# Minibinder substitutions against a Sel1 repeat family protein

The target is a Sel1 repeat family protein from *Immundisolibacter cernigliae*.

Target sequence: MEHLGQGVPQDYVQAVKWYRLAAEQGRAAAQRTLGFMYDKGQGVPQDYVQAVKWYRLAAEQGDAAAQNNLGTMYDYGRGVPQDYVQAHKWYSLAASQALTKSESHEQVVKNRDQAAARMTPAQIAEAKRLAREWTPKSEGLGQ

Starting minibinder: KKLSEEALDYLEAFAGVLKNYPGSENEDKILKVTPKNPKISEELKKVTKKEFIEKLKKLIEES

All structures here are computed, and every effect on binding is a prediction rather than a measurement.

## The binder's long loop and chain ends

With Lys29Asn and Lys49Arg, predicted binding comes out about equal to that of the starting design, which remains the working design. Asn29 gives up lysine's salt bridge to target Asp75 and its contacts with Tyr76 and Gln114, but hydrogen-bonds to target Gln107. Arg49 preserves a salt bridge to target Asp11.

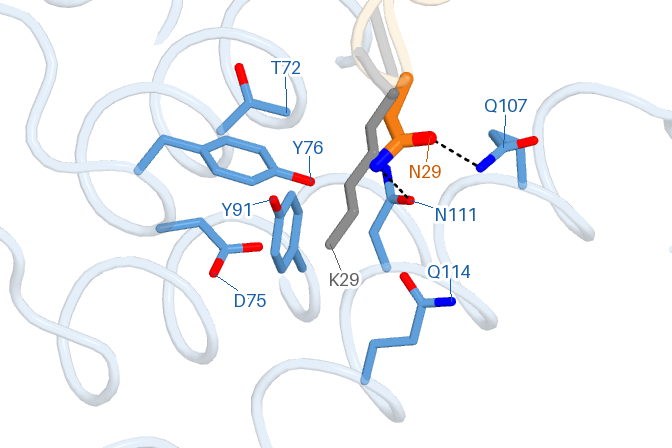
Lys29Asn near target Asp75, Tyr76 and Gln107, with the old side chain gray, the new one orange and target residues blue. Throughout, dashed lines are the polar contacts of just the one model drawn; some don't hold up in repeat predictions, and the text doesn't count them.

The predicted affinity conferred by Lys1Met and Leu31Tyr roughly equals that of the working design, and neither is kept. Met1 only grazes target Leu21, against which lysine rested. The pose shifts, and Tyr31 meets target Phe36 instead of leucine's site among Ala65, Asn68, Ser104 and Gln107, suggesting that this loop has alternative placements.

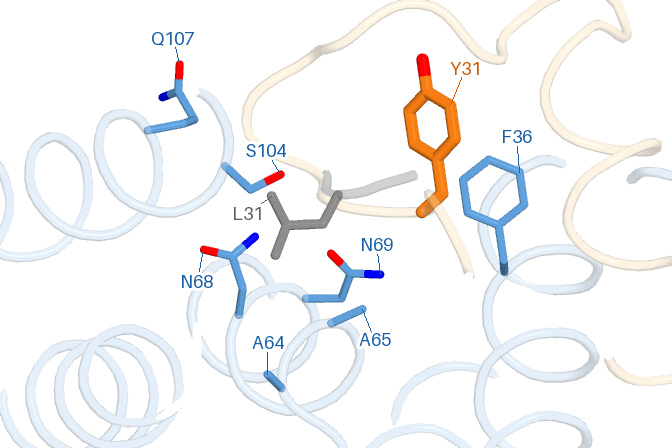
Leu31Tyr with target Phe36, Ala65, Asn68 and Gln107.

With Phe14Tyr and Lys29Gln, the modeled complex seems more tightly bound, and this candidate becomes the working design. Tyr14 retains phenylalanine's contacts with target Trp18 and Tyr19. As the pose shifts, Gln29 holds none of lysine's contacts, and binder Asp28 loses its salt bridge to target Lys40. These contacts do not explain the gain.

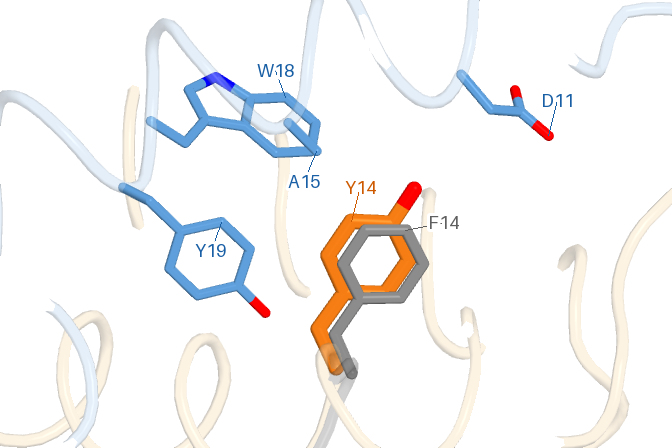
Phe14Tyr beside target Trp18 and Tyr19.

With Ile60Ser, in the binder's third helix, predicted binding comes out far weaker, so isoleucine stays. It lies against target Trp18, which the small, polar serine hardly reaches. The pose shifts and binder Tyr14 also leaves that ring, suggesting that Ile60 supports a shared hydrophobic cluster.

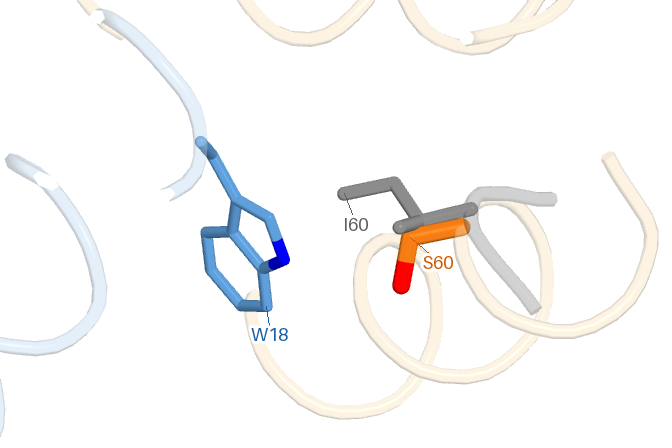
Ile60Ser next to target Trp18.

The predicted affinity conferred by Pro35Ser and Ser63Val about matches that of the working design, which is unchanged. Neither loop position engages the target steadily before or after substitution, consistent with the neutral result.

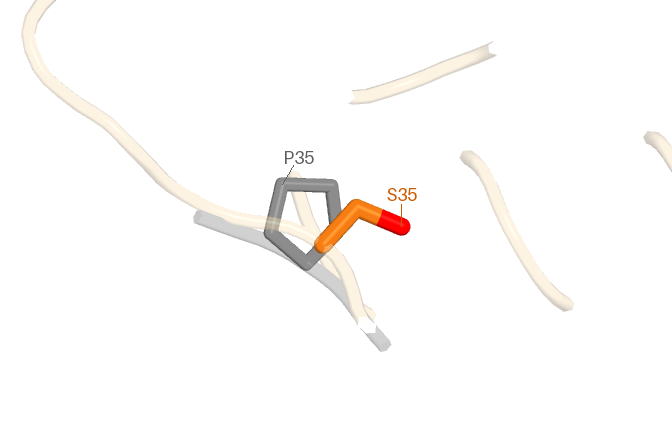
Pro35Ser, with no target residue close enough to draw.

## The first helix and the target's aromatic patch

With Leu11Lys and Ile60Tyr, the modeled complex seems far more loosely bound, and the candidate is dropped. Both original residues contact target Trp18, and Leu11 also meets target Tyr19, but the variant cannot be placed reliably. Added charge or added bulk could disrupt this cluster; their effects are not separated.

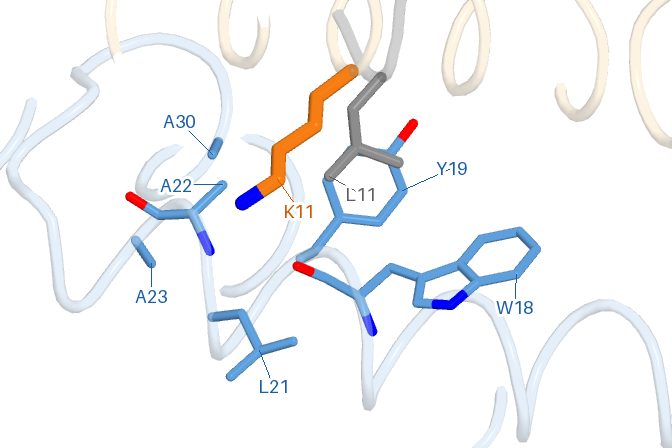
Leu11Lys near target Trp18, Tyr19 and Ala22, with the variant laid onto the earlier pose.

With Leu8Ile and Leu11Gln, predicted binding comes out far weaker, and both leucines stay. Ile8 keeps the contacts with target Ala22 and Arg27. Gln11 hydrogen-bonds to the backbone of target Trp18 but no longer packs against target Tyr19. A polar amide may poorly replace leucine here, although isoleucine's different branching could also contribute.

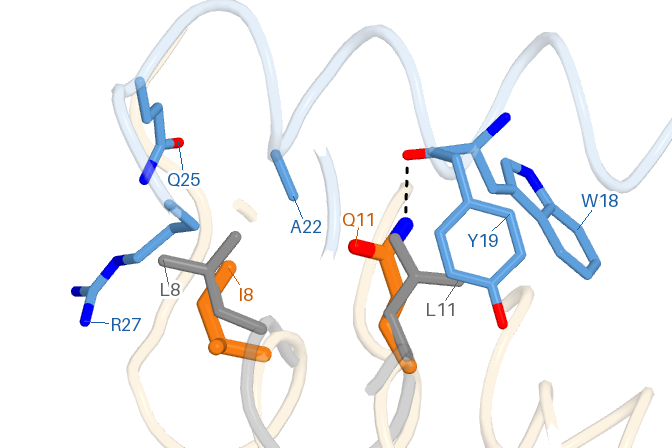
Leu11Gln and Leu8Ile with target Trp18, Tyr19, Ala22 and Arg27.

The predicted affinity conferred by Tyr14Asp and Ala15Ile trails that of the working design by a wide margin, so the pair is discarded. In a different pose, Asp14 hydrogen-bonds to target Tyr19 and Thr33 but leaves Trp18. Ile15 lacks alanine's backbone hydrogen bond to target Tyr19 and merely brushes Arg32. Either the lost ring or the branched neighbor might unseat the helix.

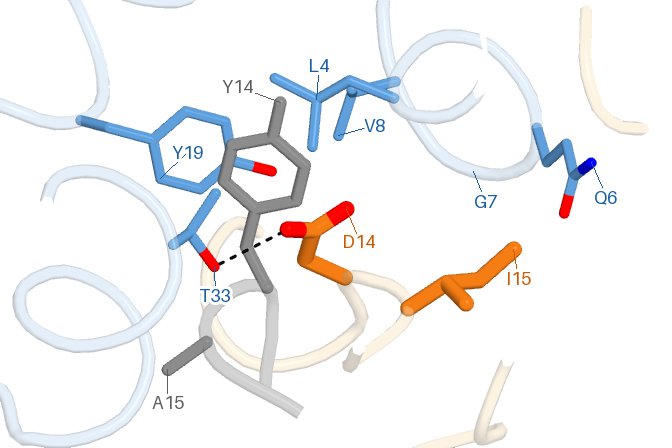
Tyr14Asp and Ala15Ile near target Tyr19 and Thr33, with the old binder laid onto the new pose.

With Ala15Leu, the modeled complex seems about as tightly bound, and alanine is retained. Leucine keeps the backbone hydrogen bond to target Tyr19 and adds packing against target Tyr12, Tyr19, Thr33, Phe36 and Met37. There appears to be room for it, but the extra contact brings no evident benefit.

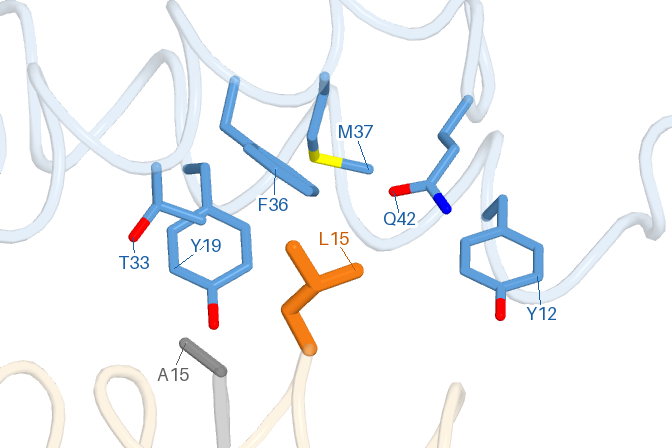
Ala15Leu among target Tyr12, Tyr19, Thr33, Phe36 and Met37.

With Leu11Ile and Ser24Asp, predicted binding comes out weaker, and neither is adopted. Ile11 preserves the contacts with target Trp18 and Tyr19 and adds Ala22, while the pose shifts and binder Leu3 loses target Ala22. In the loop, Asp24 lacks serine's faint contact with target Gln6. Side-chain shape at 11 may matter, though the aspartate could also be responsible.

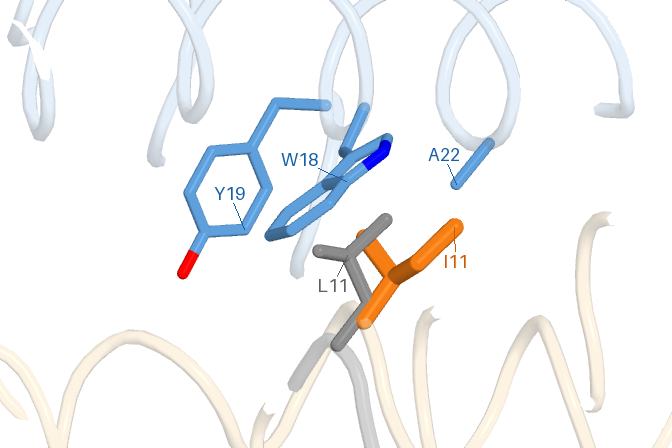
Leu11Ile against target Trp18, Tyr19 and Ala22.

The predicted affinity conferred by Leu11Trp falls far below that of the working design, which stands. Whereas leucine fits against target Trp18 and Tyr19, the tryptophan variant yields no dependable binding arrangement. The indole is probably too large for this site.

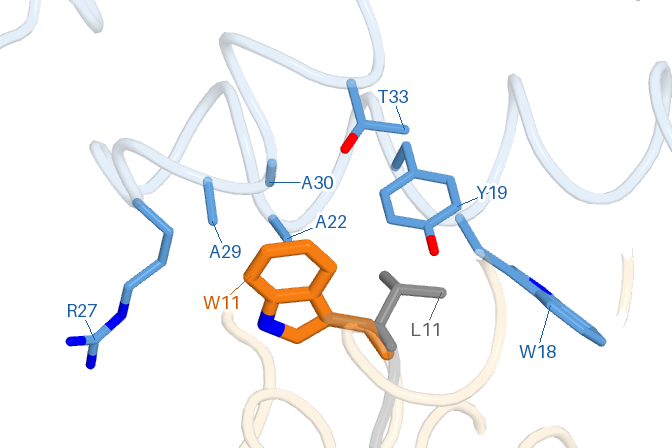
Leu11Trp with target Trp18, Tyr19, Ala22 and Arg27.

With Glu5Asp and Ala15Pro, the modeled complex seems more loosely bound, and the pair is set aside. The shorter Asp5 loses glutamate's salt bridge to target Arg27. Pro15 touches target Tyr19 but lacks alanine's backbone hydrogen bond to it, and proline can distort a helix. Either change could account for the decline.

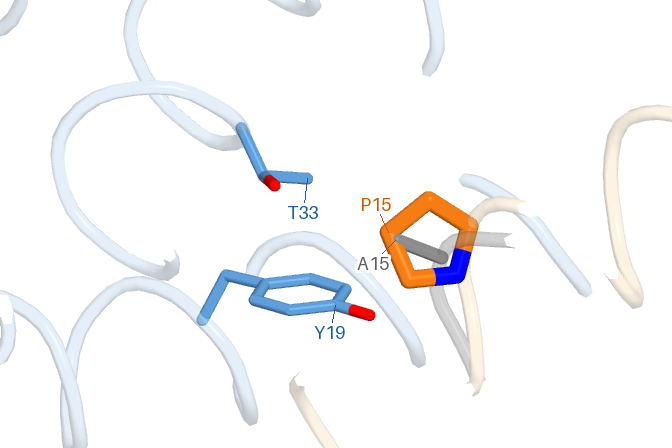
Ala15Pro near target Tyr19 and Thr33.

## Contacts along the loop and first helix

With Asp28Lys, predicted binding comes out stronger, making this the working design. Asp28 has no steady partner, whereas in a shifted pose Lys28 forms a salt bridge with target Asp75, lies against Tyr76 and Asn111, and hydrogen-bonds to Asn68, Asn111 and Gln114. This is the site originally occupied by binder Lys29. Binder Gln29 now hydrogen-bonds to target Asp39 and Lys40, so the gain may reflect both charge complementarity and a better-seated loop.

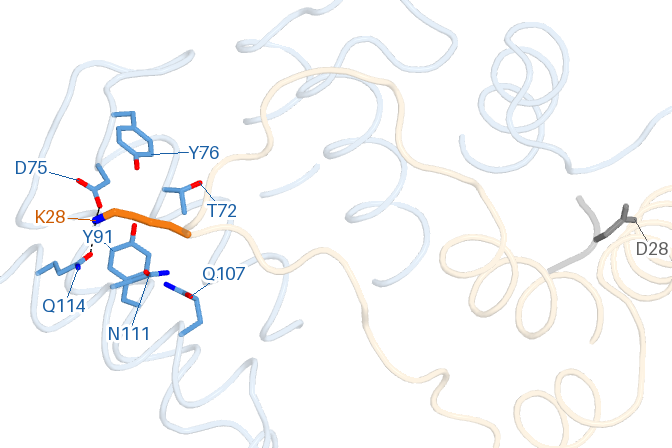
Asp28Lys near target Asp75, Tyr76, Asn111 and Gln114, with the old binder laid onto the new pose.

The predicted affinity conferred by Tyr14Phe trails that of the working design, so tyrosine stays. Both rings contact target Trp18 and Tyr19, leaving the difference unexplained by contacts. This isolated reversal nevertheless favors the hydroxyl and suggests that it contributed to the earlier gain with Phe14Tyr and Lys29Gln.

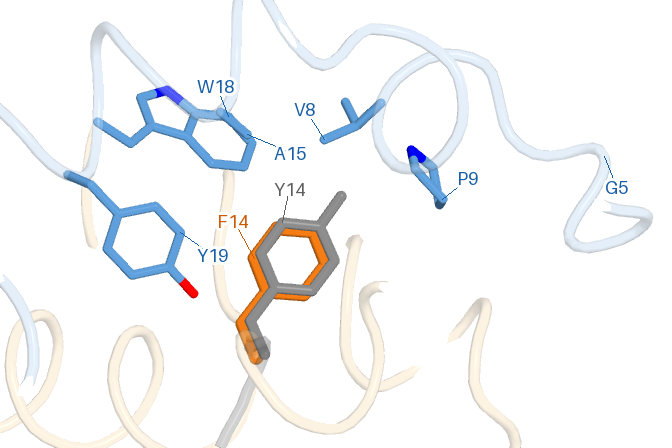
Tyr14Phe beside target Trp18 and Tyr19.

With Val33Trp, the modeled complex seems more loosely bound, and valine is kept. Tryptophan maintains this loop position's contact with target Arg32 and extends to Ala65. The contacts show no obvious defect, although the loop may accommodate such bulk poorly.

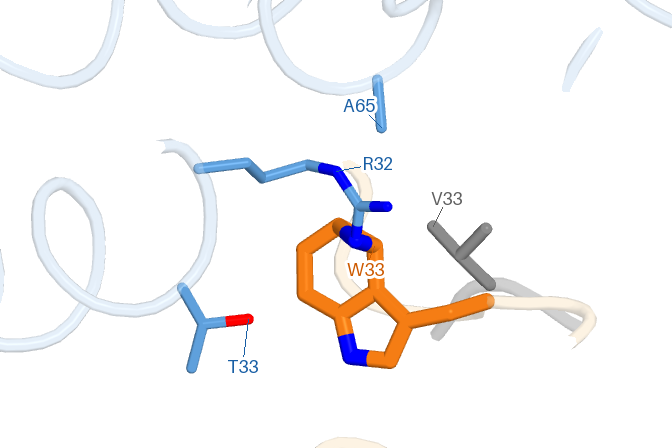
Val33Trp with target Arg32, Thr33 and Ala65.

With Leu8Ala and Asn26Glu, predicted binding comes out far weaker, and the working design is unchanged. Ala8 still touches target Arg27 but no longer reaches Ala22, while Glu26 loses asparagine's contact with target Tyr76. Both the helix and the loop give up packing, so the cost cannot be assigned to either alone.

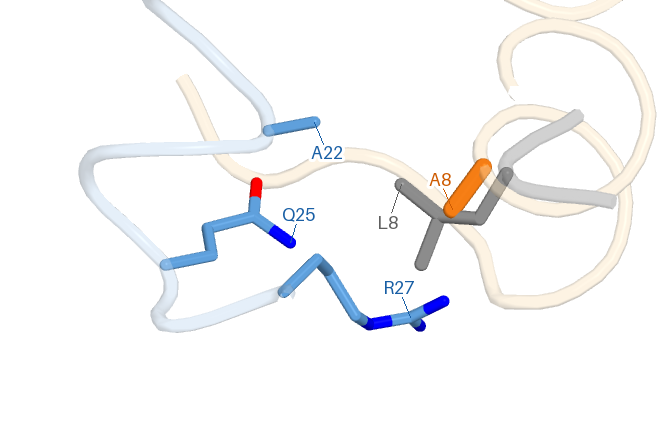
Leu8Ala near target Ala22, Gln25 and Arg27.

The predicted affinity conferred by Asn20Trp and Leu31Val exceeds that of the working design, and both are carried forward. Asn20 scarcely contacts target Tyr12, whereas Trp20 covers target Thr33, Phe36 and Met37. Val31 rests against target Phe36 as leucine does, and binder Tyr21 gains a backbone hydrogen bond to target Gln42. Burial of the indole is a plausible cause, although neither substitution is tested alone.

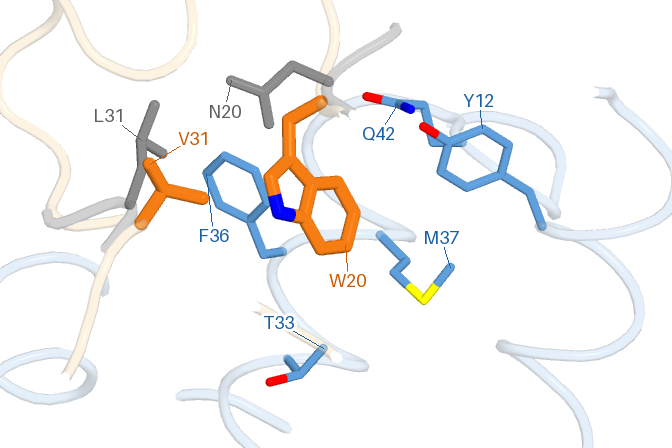
Asn20Trp and Leu31Val with target Thr33, Phe36, Met37 and Gln42.

With Leu8Glu and Lys50Trp, the modeled complex seems far more loosely bound, and neither is retained. Glu8 forms a salt bridge with target Arg27 but loses Ala22, and the bridges from binder Glu5 and Asp9 to that arginine disappear. In the third helix, Trp50 lacks lysine's marginal contact with target Glu2. The new acid may compete with its neighbors while sacrificing nonpolar packing, though the tryptophan's role is unresolved.

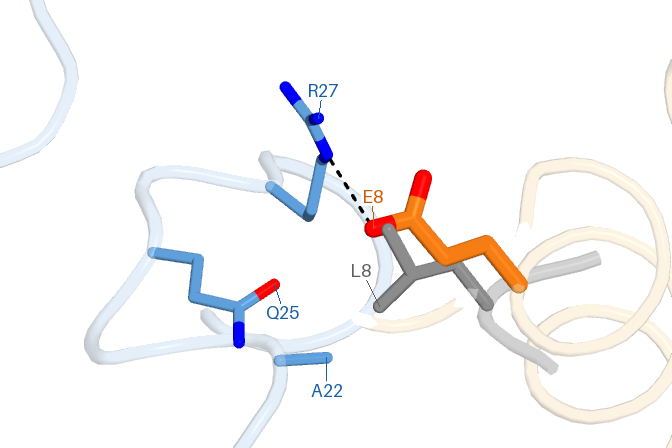
Leu8Glu beside target Ala22, Gln25 and Arg27.

## The interface as a whole

The best design carries Phe14Tyr, Asn20Trp, Asp28Lys, Lys29Gln and Leu31Val. Its interface is modeled with confidence, and it is predicted to bind far more strongly than the starting design.

Final minibinder: KKLSEEALDYLEAYAGVLKWYPGSENEKQIVKVTPKNPKISEELKKVTKKEFIEKLKKLIEES

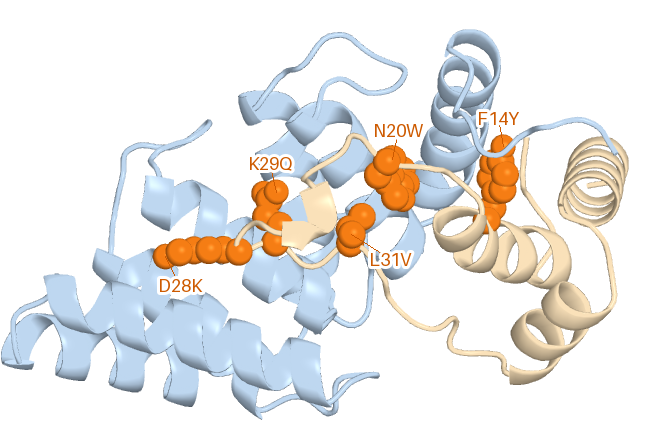
The final complex, with the target pale blue, the binder pale orange and side chains that differ from the start as orange spheres.

The predictions favor a close-fitting hydrophobic cluster around target Trp18 and Tyr19, built from binder Leu11, Tyr14 and Ile60, with Leu56 and Lys57 alongside. Every candidate that replaces Leu11 or Ile60 fares worse, although several carry a second substitution. Tyrosine is preferred to phenylalanine at 14, and position 15 accepts alanine or leucine. Nearby, the models favor keeping binder Leu8 against target Ala22, with binder Glu5, Asp9 and Glu12 pairing with target Arg27.

In the loop, the predictions favor lysine at 28 facing target Asp75, with Gln29 free to hydrogen-bond to target Asp39 and Lys40. They also favor Trp20 together with Val31 on the nonpolar surface around target Phe36.

The predictions argue against tryptophan at binder positions 11 and 33 and a small polar residue at 60. Less directly, they discourage polar or charged residues at 8 and 11, alanine at 8, aspartate at 5 and 14, and proline at 15. Added contacts alone do not ensure a predicted gain, particularly where they displace existing hydrophobic packing.